Nanobody mutations against a Synechococcus elongatus SH3b domain-containing protein

The target was an SH3b domain-containing protein from Synechococcus elongatus. Its site spanned strands, loops and helical segments, with arginines and lysines lying among aromatic and aliphatic side chains.

Target sequence: MLSTLLLSTLLASVPEPPKTACAPLVNYPARVTTYYDRSRVFLRSSPDRKDWRNIKGSILNGRSGMVLQEQEVNQELWYLVEFTRGANDQYQGWIRSDYLAGQHCGVVATP

Starting nanobody sequence: QVQLVESGGGLVQPGGSLRLSCAASGFTISDNIMTWVRQAPGKGPEWIAVILPDGRIFRTDSTKGRFTISRDNAKNTLYLQMTSLKPEDTALYYCAKDEYGDGDLDYRGPGTQVTVSS

Folding the sequences together gives this model.
Amino acid sequence: MLSTLLLSTLLASVPEPPKTACAPLVNYPARVTTYYDRSRVFLRSSPDRKDWRNIKGSILNGRSGMVLQEQEVNQELWYLVEFTRGANDQYQGWIRSDYLAGQHCGVVATP
Amino acid sequence: QVQLVESGGGLVQPGGSLRLSCAASGFTISDNIMTWVRQAPGKGPEWIAVILPDGRIFRTDSTKGRFTISRDNAKNTLYLQMTSLKPEDTALYYCAKDEYGDGDLDYRGPGTQVTVSS
Repeated sequence: MLSTLLLSTLLASVPEPPKTACAPLVNYPARVTTYYDRSRVFLRSSPDRKDWRNIKGSILNGRSGMVLQEQEVNQELWYLVEFTRGANDQYQGWIRSDYLAGQHCGVVATP
Repeated sequence: QVQLVESGGGLVQPGGSLRLSCAASGFTISDNIMTWVRQAPGKGPEWIAVILPDGRIFRTDSTKGRFTISRDNAKNTLYLQMTSLKPEDTALYYCAKDEYGDGDLDYRGPGTQVTVSS
């Protein structure tokens, strides 16, 4: 009788309370998540964090937008995210994955 | 070798004004993203304003234009002009060399205290 040693390492997802259990996904919403509750991240015209010339604005921690594209640059994952600033006022920019949490993974359907 | 030293804080009445200074050494402020951050007692840091090398400025909405960041490149000094001060502006104010503009404080000074009280 073969005794099966279950070497199943349970993949314990490490919950990060303010940060990401959910990677962003193209065509789904994501929320801006920074180190500080009242901080902002730059919106950039290209996915290059060393090029200050590409900075076109900033977005406050906790804002949500639609993920339009994904791109990896120098082993850093970036997302192009579109935000709405009011009726029909839309703007977009590249944000590094470290500062985004996908909102598709735990969404509860509301009737 | 990078050093930032803030000054100009103090006790001020509501509605008053202050100008904070940040003297930089070991680097050129006009070549870098420079940021003002504040931290009130028992709270996390709050991003206030940033100035880019080309002079573009981004500010937090919470101060509603009452605070203005500027620099004097000849003196290698960053400024924060604060007007219409309110008790909720009471905090320790830091300048920082902010590589990514996300409040990473790898290079910051010890701060200068601003206290707004009657």

Numbering is sequential along each chain and follows no antibody scheme. Structures and outcomes were computed rather than measured, with each effect judged by comparing predicted interfaces.

In the starting design, binder Ile33 and CDR2 covered target Phe42, Trp52 and Ile55 to Gly57. The framework met target Tyr36, Arg38 and Arg40, while CDR3 reached target Arg44, Arg49 and Tyr99. Each variant was made from, and compared with, the working design, meaning the best one up to that point.

1. D102E left the modelled interaction about the same. Binder Asp102 in CDR3 had rested against target Tyr99. The longer glutamate kept that contact, added a backbone hydrogen bond to it and formed salt bridges with target Arg44 and Arg96. The pose also shifted, and the contacts did not explain the lack of a net gain. The mutation was not kept.

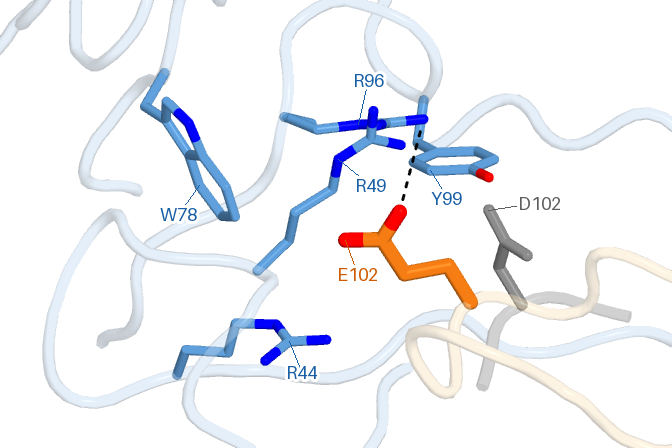
D102E near target Arg44, Arg96 and Tyr99, with the old binder laid onto the new pose, the old side chain gray, the new one orange and target residues blue. Each close-up shows one of several predicted models, with close polar atoms joined by dashes; a bond that most other predictions lack is treated as absent in the text.

2. D54I made the modelled interaction far weaker and was dropped. Binder Asp54 in CDR2 had lain against target Trp52, but with isoleucine the nanobody could not be placed reliably. Although a hydrophobic residue might seem to suit tryptophan, aspartate often stabilizes tight turns and may have done so here.

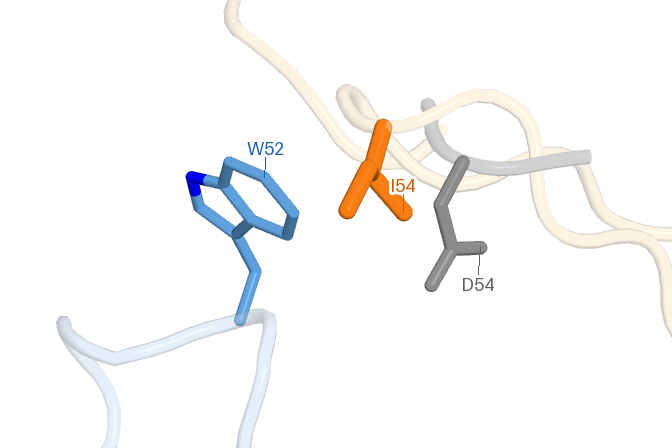
D54I beside target Trp52.

3. F58L with G103L made little difference to the modelled interaction, and neither was retained. In CDR2, Leu58 still touched target Phe42 and Gly57 but lost the ring's contacts with Ile55 and Lys56. In CDR3, position 103 went from grazing target Tyr36 to grazing Ser39. Either both mutations were tolerated or their effects cancelled.

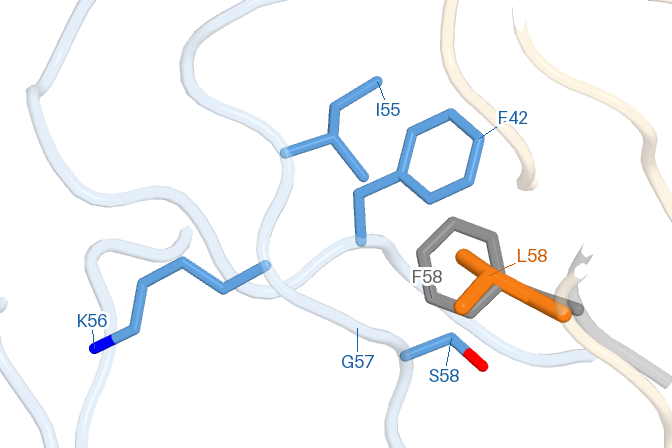
F58L with target Phe42 and Ile55 to Ser58.

4. F58Q with D102W weakened the modelled interaction and was set aside. Binder Phe58 had covered target Phe42 and Ile55 to Gly57, and binder Asp102 had met target Tyr99. No dependable pose emerged, so the cost could have come from a polar group on a hydrophobic patch, a bulky ring replacing an acid, or both.

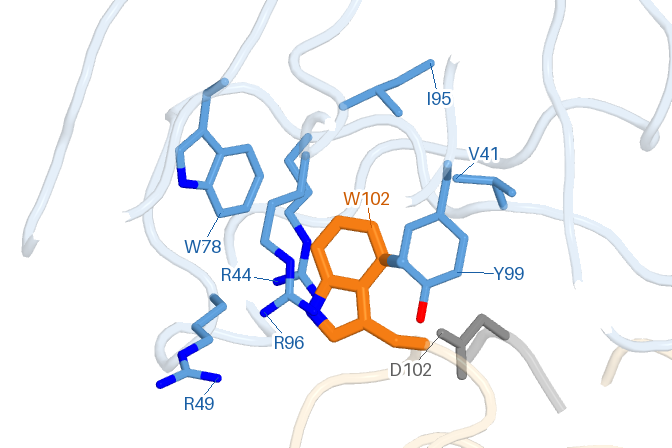
D102W among target Arg44, Arg49, Trp78, Arg96 and Tyr99.

5. After D106E, the modelled interaction was essentially unchanged. Neither acid at this CDR3 position held a lasting contact with the target. A salt bridge appeared elsewhere, between binder Asp61 and target Arg40, without evident benefit, and the working design stayed as it was.

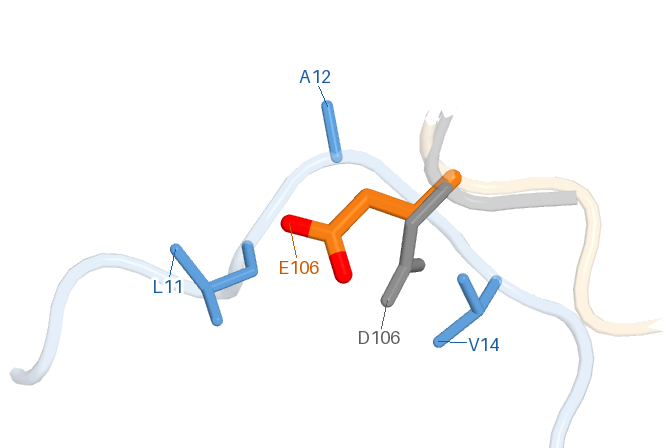
D106E with target Leu11, Ala12 and Val14.

6. R56W gave a far weaker modelled interaction and was discarded. Binder Arg56 in CDR2 had hydrogen-bonded to the backbone of target Ile55. The variant's placement was uncertain, but a rigid indole probably could not reproduce a bond made by the long, flexible arginine.

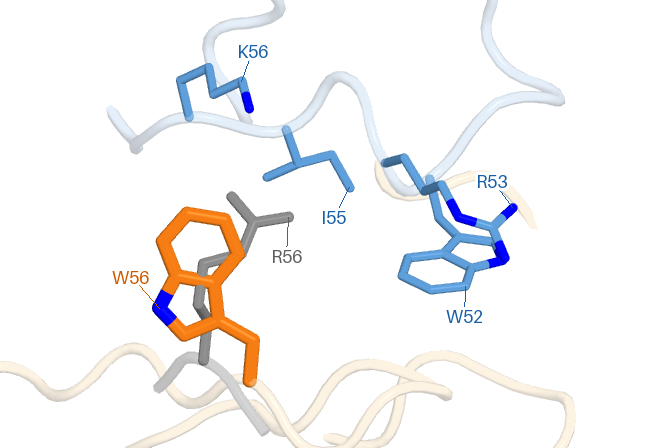
R56W near target Trp52, Arg53, Ile55 and Lys56.

7. With P53R, the modelled interaction got weaker, so proline stayed. Binder Pro53 in CDR2 had sat against target Trp52, and the arginine variant had no reliable pose. Proline both fits well against aromatic rings and stiffens loops, and either property may have been missed.

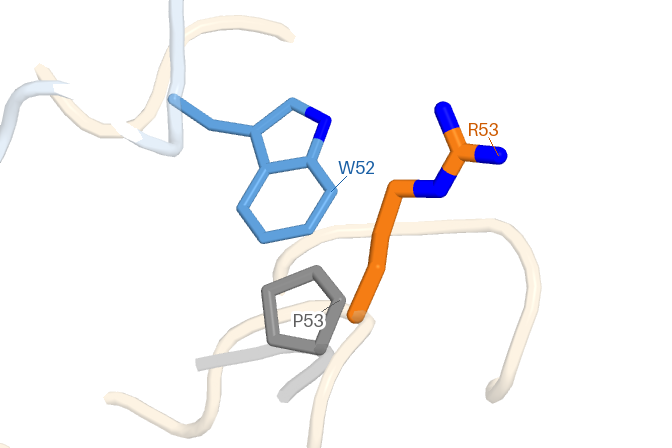
P53R beside target Trp52.

8. Y100W with D102S, both in CDR3, weakened the modelled interaction, and neither was kept. Binder Tyr100 had made a backbone hydrogen bond to target Arg44 and leaned on Arg49, while binder Asp102 had touched target Tyr99. The new pose was too uncertain to read, and the loss could not be assigned to either mutation.

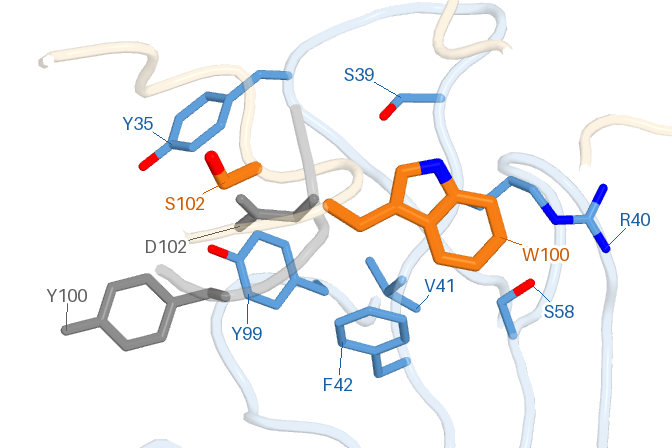
Y100W and D102S laid onto the earlier pose, with target Tyr35, Arg40, Phe42 and Tyr99.

9. D54L left the modelled interaction far weaker and was rejected. Where binder Asp54 had contacted target Trp52, leucine gave no trustworthy arrangement. The matching result with isoleucine suggested that this CDR2 position depended on aspartate's small size, charge or turn preference.

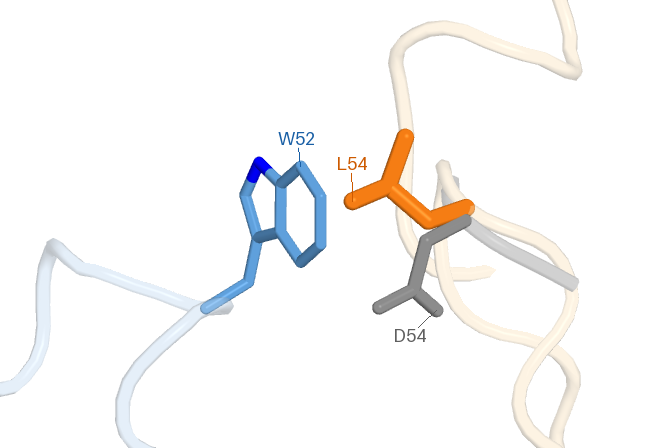
D54L laid onto the earlier pose, beside target Trp52.

10. D102E with D106R made the modelled interaction stronger, and both entered the working design. Binder Asp102 had only rested on target Tyr99, whereas Glu102 also hydrogen-bonded to it and formed salt bridges with target Arg44, Arg49 and Arg96. Binder position 106, previously without a steady partner, now brushed target Val14, and binder Leu105 settled against the same valine. Since D102E alone had been neutral, Arg106 appeared to matter, perhaps by repositioning CDR3, although it was never tried alone.

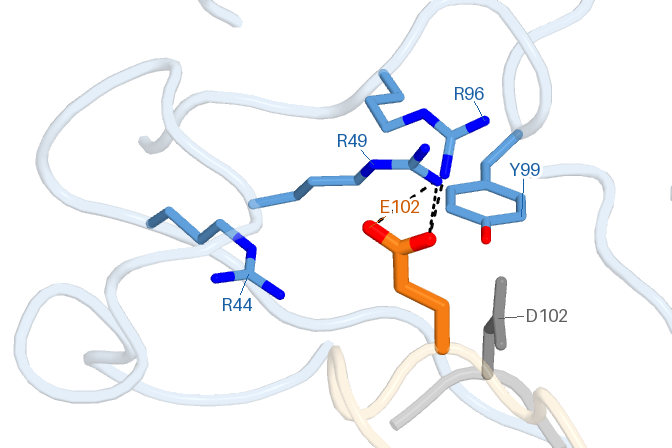
D102E with target Arg44, Arg49, Arg96 and Tyr99.

11. G101L weakened the modelled interaction relative to the new working design and was dropped. Binder Gly101 in CDR3 had only skimmed target Phe42, while leucine pressed against both Phe42 and Arg40. However, the pose shifted: binder Tyr100 lost its backbone bond to target Arg44 and its contact with Lys50, and binder Leu105 left target Val14. Making room for a side chain apparently displaced the loop.

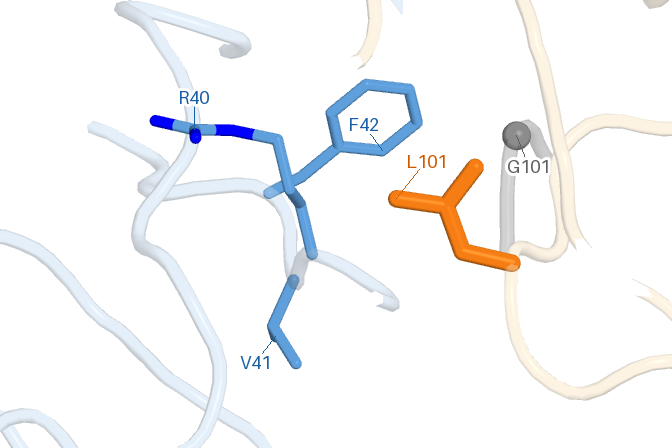
G101L with target Arg40, Val41 and Phe42.

12. Y100W on its own produced a weaker modelled interaction, so tyrosine stayed. Tryptophan preserved the backbone bond to target Arg44 and the packing against Arg49 but lost Lys50. Binder Leu105 also came away from target Val14, suggesting that the larger ring unsettled other parts of CDR3.

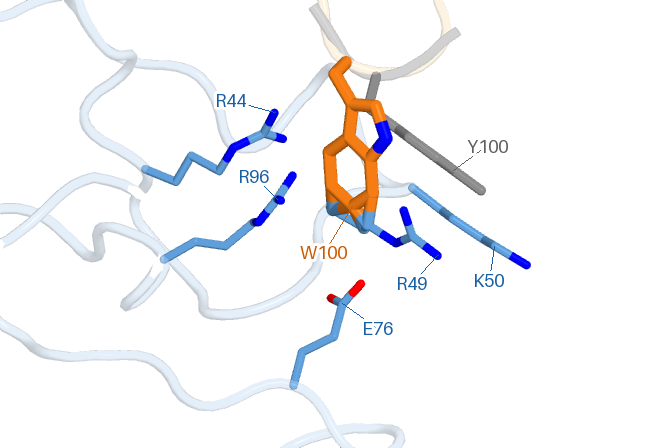
Y100W near target Arg44, Arg49 and Lys50.

13. With G103D, the modelled interaction got far stronger, and the mutation was carried forward. Binder Gly103 had scarcely reached target Tyr35. Aspartate hydrogen-bonded to target Tyr36 and Ser39 and lay against Tyr36 and Arg40. Elsewhere, binder Trp47 gained a backbone-to-backbone bond with target Arg38 and contact with Leu60, and binder Asp98 formed a salt bridge with target Arg40, although binder Glu102 lost its hydrogen bond to target Tyr99. A short acid seemed to suit this polar, positively charged patch and to help seat the framework.

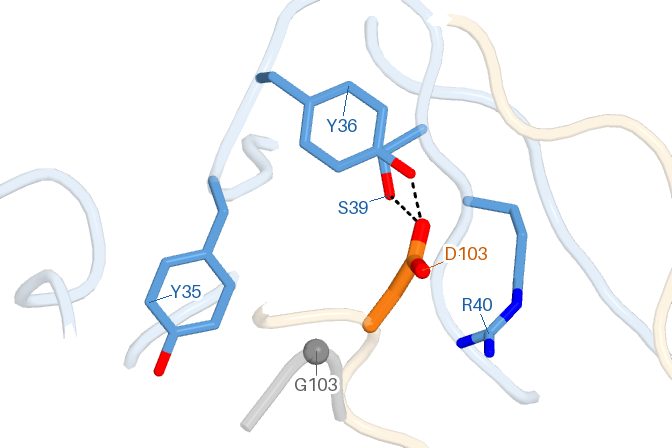
G103D among target Tyr35, Tyr36, Ser39 and Arg40.

14. V50L with E102Y greatly weakened the modelled interaction, and neither was adopted. Binder Val50 in CDR2 had contacted target Phe42, while binder Glu102 had paired with target Arg49 and Arg96 and touched Tyr99. The variant could not be positioned with confidence. Lost charge pairing and crowding at Phe42 were both plausible causes.

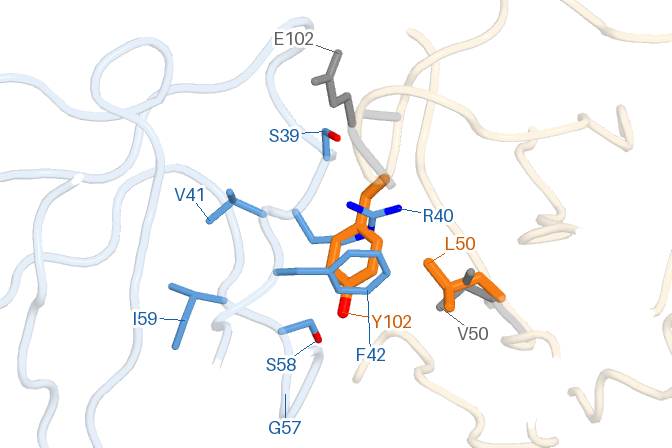
E102Y and V50L laid onto the earlier pose, with target Arg40, Phe42, Gly57 and Ser58.

15. E102L with R106L made the modelled interaction far weaker and was discarded. In a shifted pose, binder Leu102 lay on target Arg40 and Phe42, giving up the salt bridges to Arg49 and Arg96. Binder Leu106 lost arginine's light contacts with target Leu11, Ala12 and Val14. Binder Asp103 gained target Tyr99, but binder Trp47 lost target Tyr36, Arg38 and Leu60. One or both charged residues had probably helped hold the nanobody's orientation.

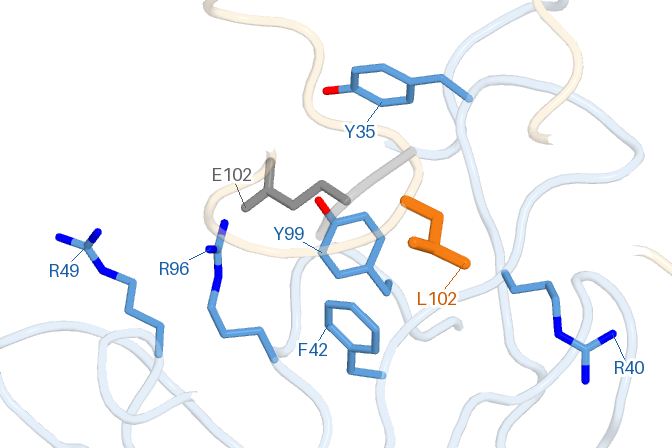
E102L with target Arg40, Phe42, Arg49 and Arg96.

16. G101Q gave a weaker modelled interaction and was not kept. The backbone hydrogen bond at this CDR3 position switched from target Arg40 to Tyr99. Binder Ile33 gained contact with target Phe42, and binder Asp103 bonded to the backbone of target Tyr35. In exchange, binder Trp47, Tyr100 and Glu102 lost their respective links to target Tyr36, Arg44 and Arg49. As with leucine, a side chain here seemed to pull neighbouring residues off their partners.

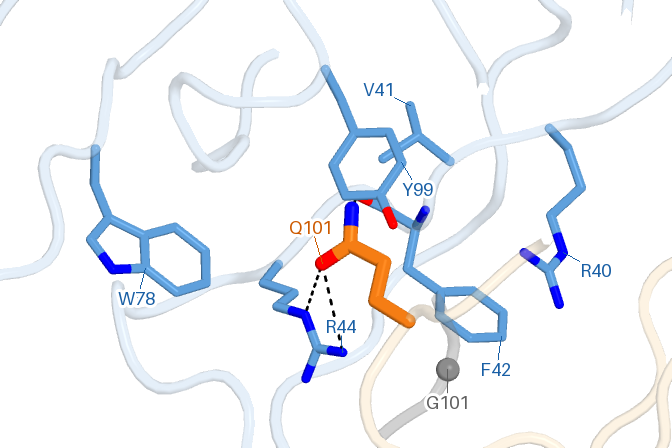
G101Q near target Arg40, Phe42, Arg44 and Tyr99.

The best design overall was variant 13, carrying D102E, G103D and D106R. Its modelled interaction was far stronger than that of the starting design, and its interface was predicted with confidence.

Final nanobody sequence: QVQLVESGGGLVQPGGSLRLSCAASGFTISDNIMTWVRQAPGKGPEWIAVILPDGRIFRTDSTKGRFTISRDNAKNTLYLQMTSLKPEDTALYYCAKDEYGEDDLRYRGPGTQVTVSS

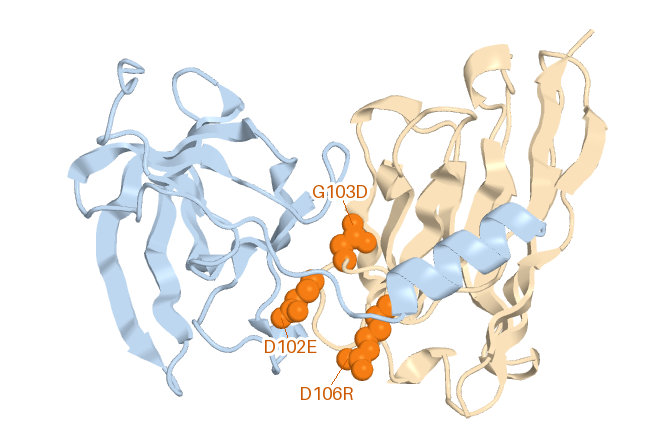
The whole final complex, with the target pale blue, the binder pale orange and the side chains changed by D102E, G103D and D106R as orange spheres.

Against this target, the predictions favored an acidic CDR3 facing the basic surface. The clearest case was binder Asp103, hydrogen-bonded to target Tyr36 and Ser39. Binder Asp98 paired with target Arg40, and binder Glu102 reached target Arg49 and Arg96, although the glutamate brought a gain only alongside binder Arg106. The loop fared best with glycine at 101 and with tyrosine rather than tryptophan at 100.

The predictions also favored keeping CDR2 intact, with Pro53 and Asp54 against target Trp52 and Arg56 bonded to the backbone of target Ile55. Hydrophobic binder residues at 50 and 58 covered target Phe42, though these positions were only varied in double mutations. The unmutated framework contributed through Pro45, Glu46 and Trp47 on target Tyr36, Arg38, Arg40 and Leu60, and through Arg108 and Pro110 on the target's N-terminal helix. The changes to avoid, on these predictions, were aliphatic residues at binder position 54, arginine at 53, tryptophan at 56, added bulk at 101 and combinations that removed the acid at 102.